The target is a cytochrome oxidase subunit II copper A binding domain-containing protein.

Target sequence (residues unprefixed): MHRRTMIALLAGSALGAARLAAETPAEIRISAKKFEFHPNRVTVKAGQPVMLVLTSEDRIHGFKMPDLGVRTDIVPGQETRVALLPTKPGSFTFFCDVFCGGGHEDMDGTLIVAA

Starting antibody Fv (heavy chain H:, light chain L:, each numbered sequentially): VH: QVQLVQSGAEVKKPGASVKVSCKASGYTFTSNYMHWVRQAPGQGLEWMGYIDPKNGHTKYNEKFKGKATMTSDTSASTAYMELSSLRSDDTAVYYCARENIEKGPGMDYWGQGTTVTVSS VL: DIVMTQSPSTLSASVGDRVTITCKASQSIDTALAWYQQKPGKAPKLLISDASSLQSGVPSRFSGSGSGTEFTLTISSLQPDDFATYFCQQFASYPSTFGQGTKLEIK

Backbone model:
């Protein structure tokens, strides 16, 4: 039992690890400042793991993408990381939901999930 | 077989409005963005904005906010752009152009263009 | 706004020449760039998407390269049908913007 079980577990673990390593999340950096995100149009592939890396250049901003269930603060001086695994192709609006002044209503962008 | 057919040329006086149509065929209208691009006589191309026919969402170039209104009719597979308060410098050819956002950046099919001439 | 600057503005060349048109972005756009050909009185035609992806039906003498802020469109052996105006367009940030165009003329 112990040698066959250990070999099977090692083989299964090696195969599992190889598949997980091949799916390393692509990092996509988005900076925020009054009153914009940069970039404000981002394209990812359905089924591909993604890490959004959010930064602020000035003050606290919100990052809300309701159709994908994402909401976080973007705090100056640190990176805010959001893991995504989008499976459905489409376009999904994200926006700042923390009031930041007169241009706030136009502070948005689009995540495009390509097939 | 993808085709975008725009409405015909228009001659308008300053202060008038015009509504340009763009009828799409040969693809799923609601699965693609529809862009509008302006080209003044002898000039380059200028992006005006897009509409997503799936949900009616629009994005405008700030230069054309208040000037252009983009809409669509999914039952007719037709996009529209209305220009208001026309001035002589609105004289241009206006194109609709499809972007298949799943195939990467680029507008792969264009309408034939609609010439709008604004003169007194 | 991201400014796209093309060079040269006008290019004179002969059939059979290799020509290169450059497009520079004022900020990084990664590969989110398209190239178009436009002939007088006609709508633009997409040649290249995503900096280097040749569109179906476009002759293989056309190629695109670049990433970040510098991009090139190359025609390896110029044909009579290639005399036109060429535009680049960026799709990384709204508003999407075109270069000012490069007119390719017969020498």

Nothing here is measured experimentally; all structures and binding effects are computational predictions.

## Trial 1: H:101

Is binding up, down or flat after H:I101→L?

Prediction: Down. The isoleucine in CDR-H3 rests against the target's I112, whereas the leucine variant has no reliably modelled position. Both side chains are hydrophobic and equal in size, so shape probably matters. The starting antibody remains the working design.

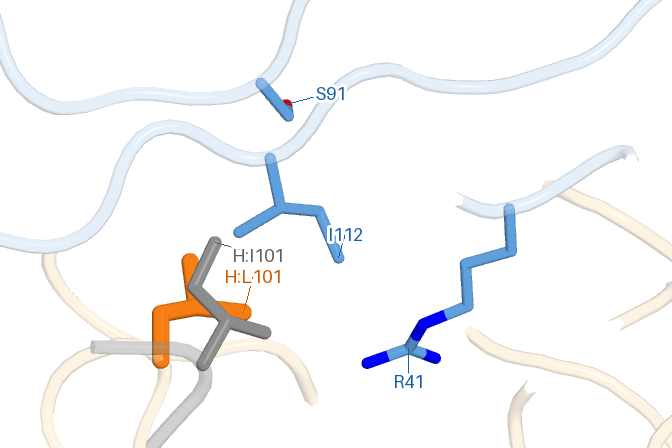
H:I101→L near R41, S91 and I112, with the old side chain gray, the new one orange and target residues blue. Throughout, dashed lines are the polar contacts of just the one model drawn; the discussion ignores those that don't recur across predictions.

## Trial 2: L:27, L:28 and L:94

Do L:Q27→F, L:S28→Y and L:Y94→F together disrupt association with the target?

Prediction: Yes, severely, and they are dropped. Beforehand, L:Q27 hydrogen-bonds to H38, L:S28 grazes it, and L:Y94 lies against and hydrogen-bonds to N40 and R41. The variant cannot be placed with confidence. Losing polar groups may contribute, but no single replacement can be blamed.

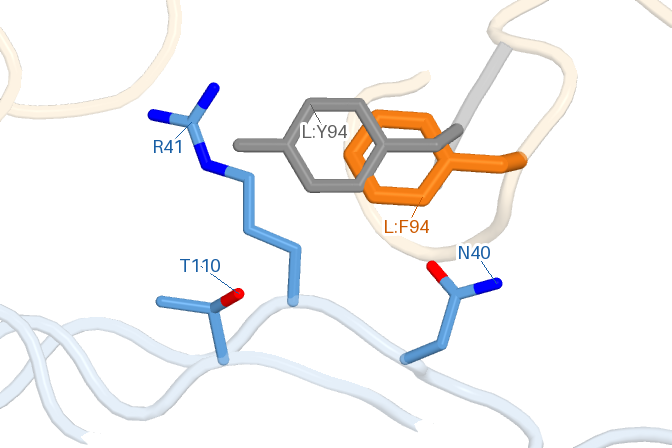
L:Y94→F with target N40, R41 and T110.

## Trial 3: L:94

True or false: the L:Y94→S variant binds less tightly than the working design.

Prediction: False; binding is roughly equal. Serine keeps the backbone hydrogen bond to N40 but gives up the ring's packing against N40 and R41 and the hydrogen bond to R41. Those side-chain contacts appear dispensable. With no gain, tyrosine stays.

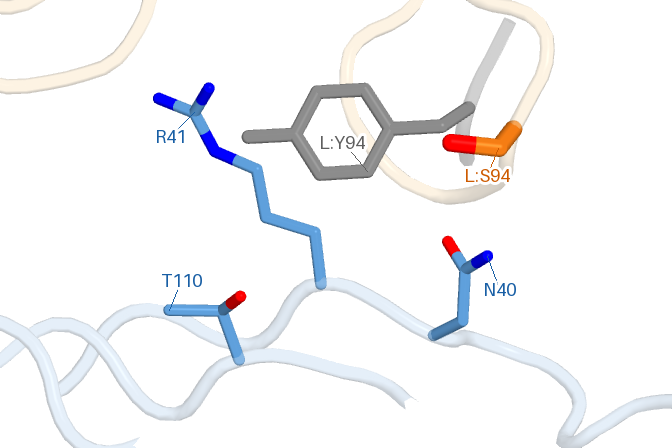
L:Y94→S with target N40, R41 and T110.

## Trial 4: L:94

Does the L:Y94→Q variant gain or lose affinity?

Prediction: It loses a great deal and is set aside. Tyrosine's contacts with N40 and R41 give way to an uncertain binding mode. The contacts do not explain why serine is tolerated and glutamine is not.

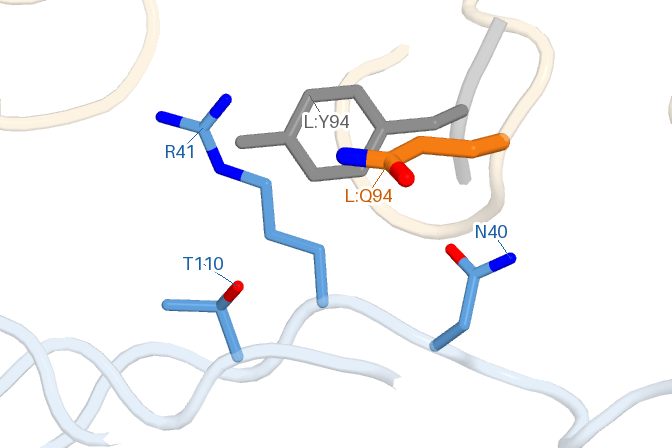
L:Y94→Q with target N40, R41 and T110.

## Trial 5: H:102 and L:94

Is binding up, down or flat after H:E102→T with L:Y94→A?

Prediction: Flat, so neither is kept. The glutamate only brushes P89 and V113 to A115; threonine packs against P89 and forms a backbone-to-backbone hydrogen bond with A115. L:A94 retains just its backbone bond to N40. Elsewhere, H:K59 gains a hydrogen bond to the D108 backbone and H:Y33 loses one to S91. Gains and losses may cancel.

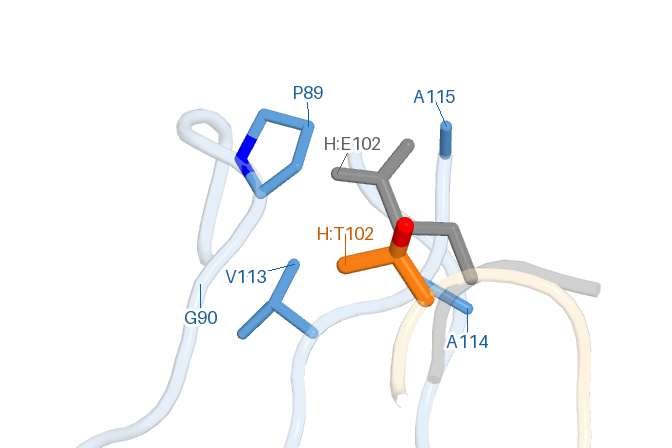
H:E102→T with target P89, G90 and V113 to A115.

## Trial 6: L:93

Does L:S93→N disrupt association with the target?

Prediction: No, association is promoted. This CDR-L3 serine hydrogen-bonds only to H38. Asparagine keeps that bond, adds others to the backbones of F37 and N40, and nestles against H38, P39 and N40. Its amide both donates and accepts hydrogen bonds, which likely suits this exposed backbone. It joins the working design.

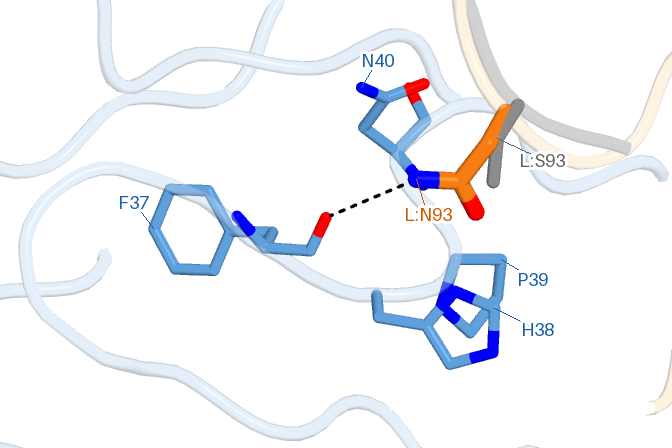
L:S93→N with target F37, H38, P39 and N40.

## Trial 7: H:99

True or false: the H:E99→V variant binds less tightly than the working design.

Prediction: True, far less tightly. Glutamate forms a salt bridge with R41, which uncharged valine cannot do, and no dependable complex emerges for the variant. The charge pair seems to be an anchor, and glutamate stays.

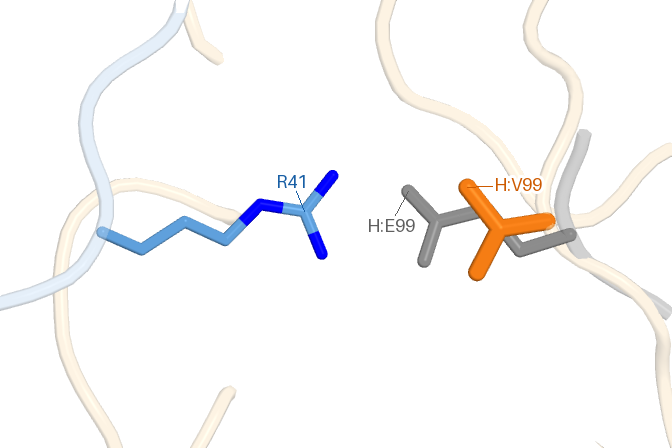
H:E99→V with target R41, the variant laid onto the earlier design's pose.

## Trial 8: H:102 and L:94

Does combining H:E102→V and L:Y94→W gain or lose affinity?

Prediction: It gains affinity, and both are carried forward. Valine extends glutamate's P89 contact to G90 and bonds backbone to backbone with A115. Tryptophan preserves tyrosine's packing and its backbone bond to N40, but hydrogen-bonds to T110 instead of R41.

Elsewhere, H:Y33 settles against S91, H:H57 meets T93 and H:K59 bonds to the D108 backbone. L:Q27 loses its packing with H38, and L:A92 its backbone bonds to N40 and R41. Neither replacement can be credited alone.

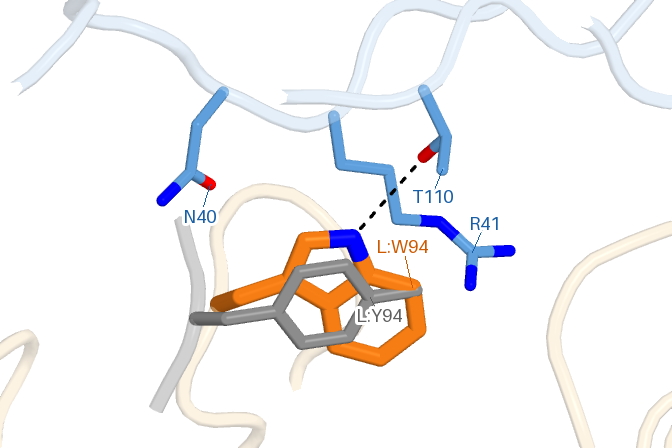
L:Y94→W with target N40, R41 and T110.

## Trial 9: L:92

Is binding up, down or flat after L:A92→Y?

Prediction: Up, and tyrosine is adopted. Alanine skims R41, while tyrosine skims both R41 and P39. Aromatic rings often pair well with proline, but such faint contacts do not fully explain the gain.

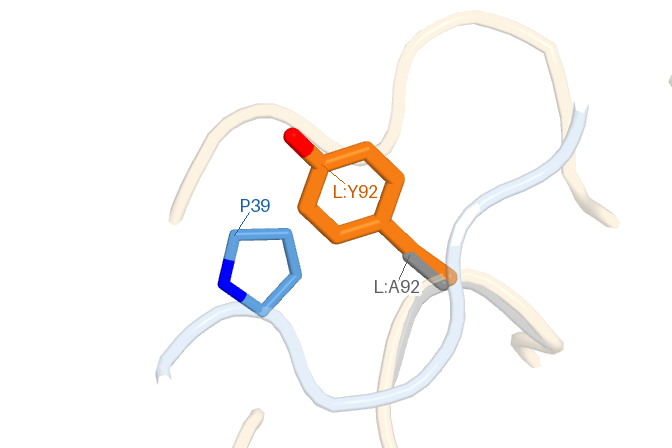
L:A92→Y with target P39.

## Trial 10: H:33 and H:52

Do H:Y33→H and H:D52→G together disrupt association?

Prediction: Yes, badly, and both are discarded. Tyrosine packs against and hydrogen-bonds to S91. In a shifted pose, histidine touches S91, T93 and T110 and hydrogen-bonds to the first two, while glycine loses aspartate's slight contact with S91.

New contacts appear, including a hydrogen bond from H:N55 to D67, but H:V102 no longer packs against P89 and G90, and H:K59 loses its bond to the D108 backbone. The new contacts apparently fail to compensate.

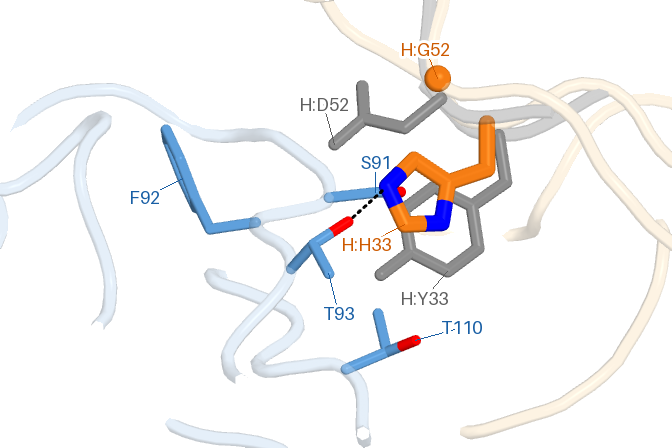
H:Y33→H and H:D52→G with target S91, F92, T93 and T110, the old binder laid onto the new pose.

## Trial 11: H:33

True or false: the H:Y33→W variant binds less tightly than the working design.

Prediction: False; it binds more tightly and becomes the working design. This CDR-H1 residue trades its S91 contacts for packing against T110 and I112, whose nonpolar surfaces plausibly suit the larger ring. L:Y92 gains packing with P39 and L:N93 with H38, while the contacts of H:H57 with T93, H:V102 with G90 and L:W94 with T110 lapse.

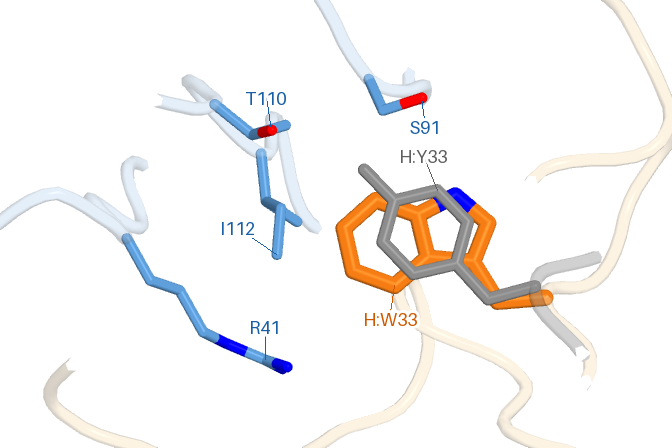
H:Y33→W with target R41, S91, T110 and I112.

## Trial 12: H:101

In the current working design, does H:I101→L gain or lose affinity?

Prediction: It loses much affinity, so isoleucine stays. Isoleucine contacts S91 and I112, leucine only I112. That modest difference hardly explains so large a drop; branching next to the backbone, which leucine lacks, may matter for fit or loop shape.

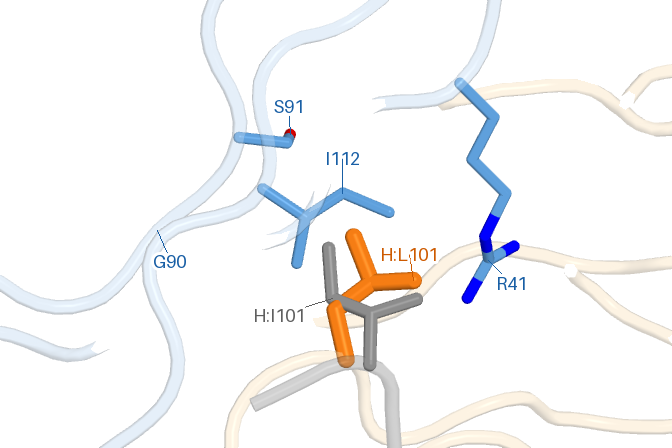
H:I101→L with target R41, G90, S91 and I112.

## Trial 13: H:50

Is binding up, down or flat after H:Y50→F?

Prediction: Flat. This CDR-H2 tyrosine just reaches T110, and phenylalanine makes no lasting target contact. The hydroxyl seems to contribute little, and the working design is unchanged.

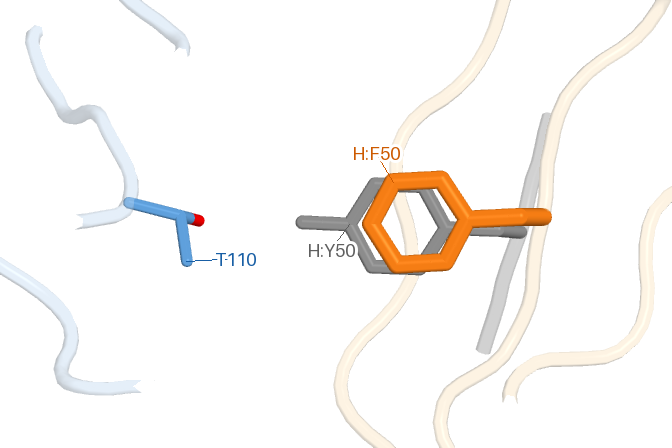
H:Y50→F with target T110.

## Trial 14: H:101, H:102 and L:94

Do H:I101→V, H:V102→T and L:W94→S together disrupt association?

Prediction: No, association is promoted, and all three are kept. H:V101, branched like isoleucine, holds I112 but releases S91. H:T102 preserves the contacts with P89, G90 and A115. L:S94 sheds the packing against N40 and R41 but keeps the backbone bond to N40.

Meanwhile, H:H57 packs against and hydrogen-bonds to D108, and H:K59 bonds to the D106 backbone. Smaller side chains may let CDR-H2 sit closer, though this trial isolates no replacement.

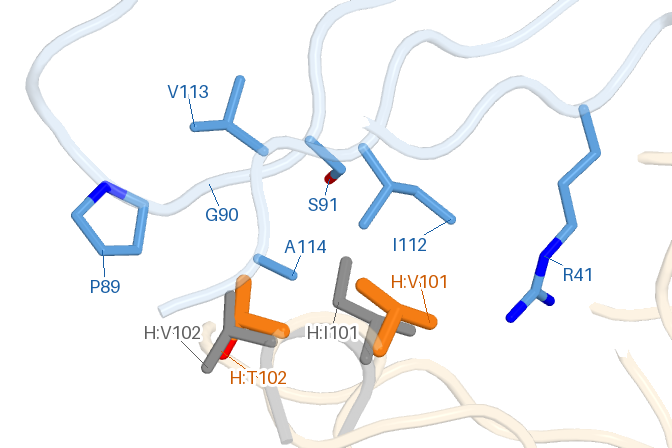
H:V102→T and H:I101→V with target R41, P89 to S91 and I112 to A114.

## Trial 15: H:52, H:101 and L:91

True or false: combining H:D52→T, H:V101→F and L:F91→D gives looser binding than the working design.

Prediction: True, much looser, and none is retained. Beforehand, H:D52 hydrogen-bonds to S91, H:V101 meets I112, and L:F91 lies against R41 and bonds to it through the backbone. The variant's placement is unresolved. Crowding at H:101 or the loss of either other side chain could be responsible.

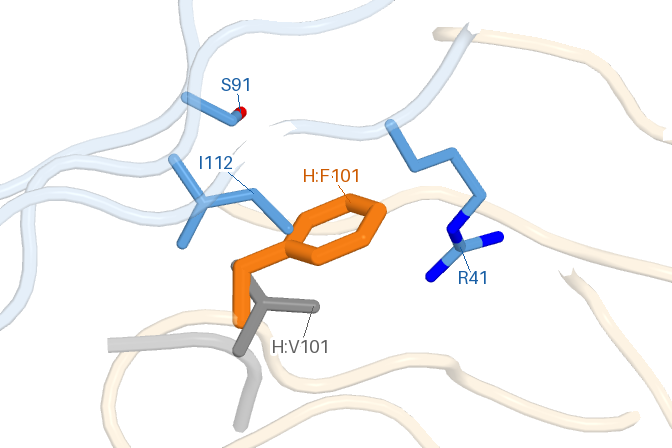
H:V101→F with target R41, S91 and I112.

## Trial 16: H:102

Does the H:T102→V variant gain or lose affinity?

Prediction: Neither; affinity is about the same, and threonine stays. Both similarly shaped residues sit against P89 and G90 and bond backbone to backbone with A115. The hydroxyl seems unnecessary, suggesting that the predicted gain in trial 14 comes from one or both of the other replacements.

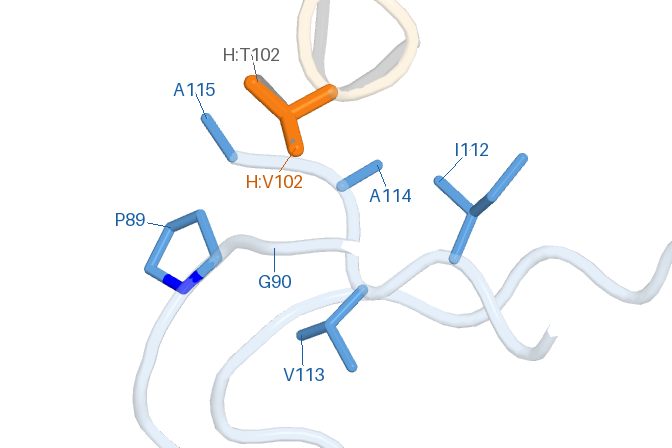
H:T102→V with target P89, G90 and I112 to A115.

## Which design ranks highest?

The design from trial 14 does, and it is predicted to bind far better than the start. It carries H:Y33→W, H:I101→V, H:E102→T, L:A92→Y, L:S93→N and L:Y94→S.

Final sequence: VH: QVQLVQSGAEVKKPGASVKVSCKASGYTFTSNWMHWVRQAPGQGLEWMGYIDPKNGHTKYNEKFKGKATMTSDTSASTAYMELSSLRSDDTAVYYCARENVTKGPGMDYWGQGTTVTVSS VL: DIVMTQSPSTLSASVGDRVTITCKASQSIDTALAWYQQKPGKAPKLLISDASSLQSGVPSRFSGSGSGTEFTLTISSLQPDDFATYFCQQFYNSPSTFGQGTKLEIK

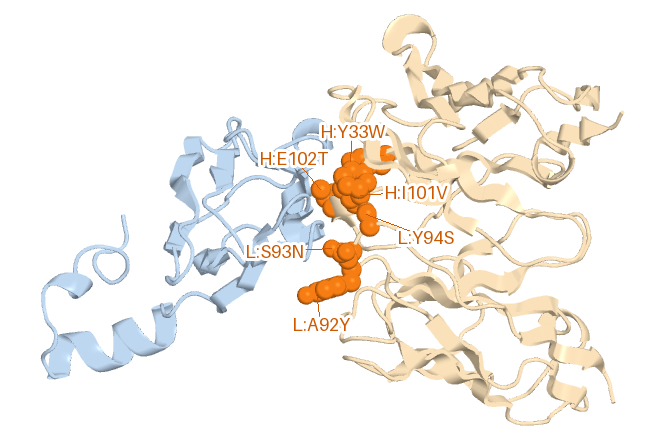
The whole final complex, with the target pale blue, the binder pale orange and side chains that differ from the start as orange spheres.

## What does this target want from a binder?

Around H38 to R41, the predictions favor an acidic H:E99 paired with R41, an amide at L:93 to hydrogen-bond with H38 and the nearby backbone, and tyrosine at L:92 against P39. L:Q27 bonds to H38 and L:F91 lies against R41, though neither is tested alone. L:94 appears to work mainly through its backbone, so serine suffices.

Along the neighboring strands, they favor tryptophan at H:33, which covers S91 and T110 in the final model, and a compact, β-branched hydrophobic residue at H:101 against I112. Threonine and valine serve equally at H:102, beside P89, G90 and A115. Polar contacts complete the modelled interface: H:D52 and H:K54 with S91, H:H57 and H:K59 with D108, and H:K59 and H:K65 with D106.

The predictions argue against leucine at H:101, glutamine at L:94 and trading the charge at H:99 for valine. They also disfavor the tested combinations that replace H:D52, L:Q27 or L:F91, although the individual causes there remain unresolved.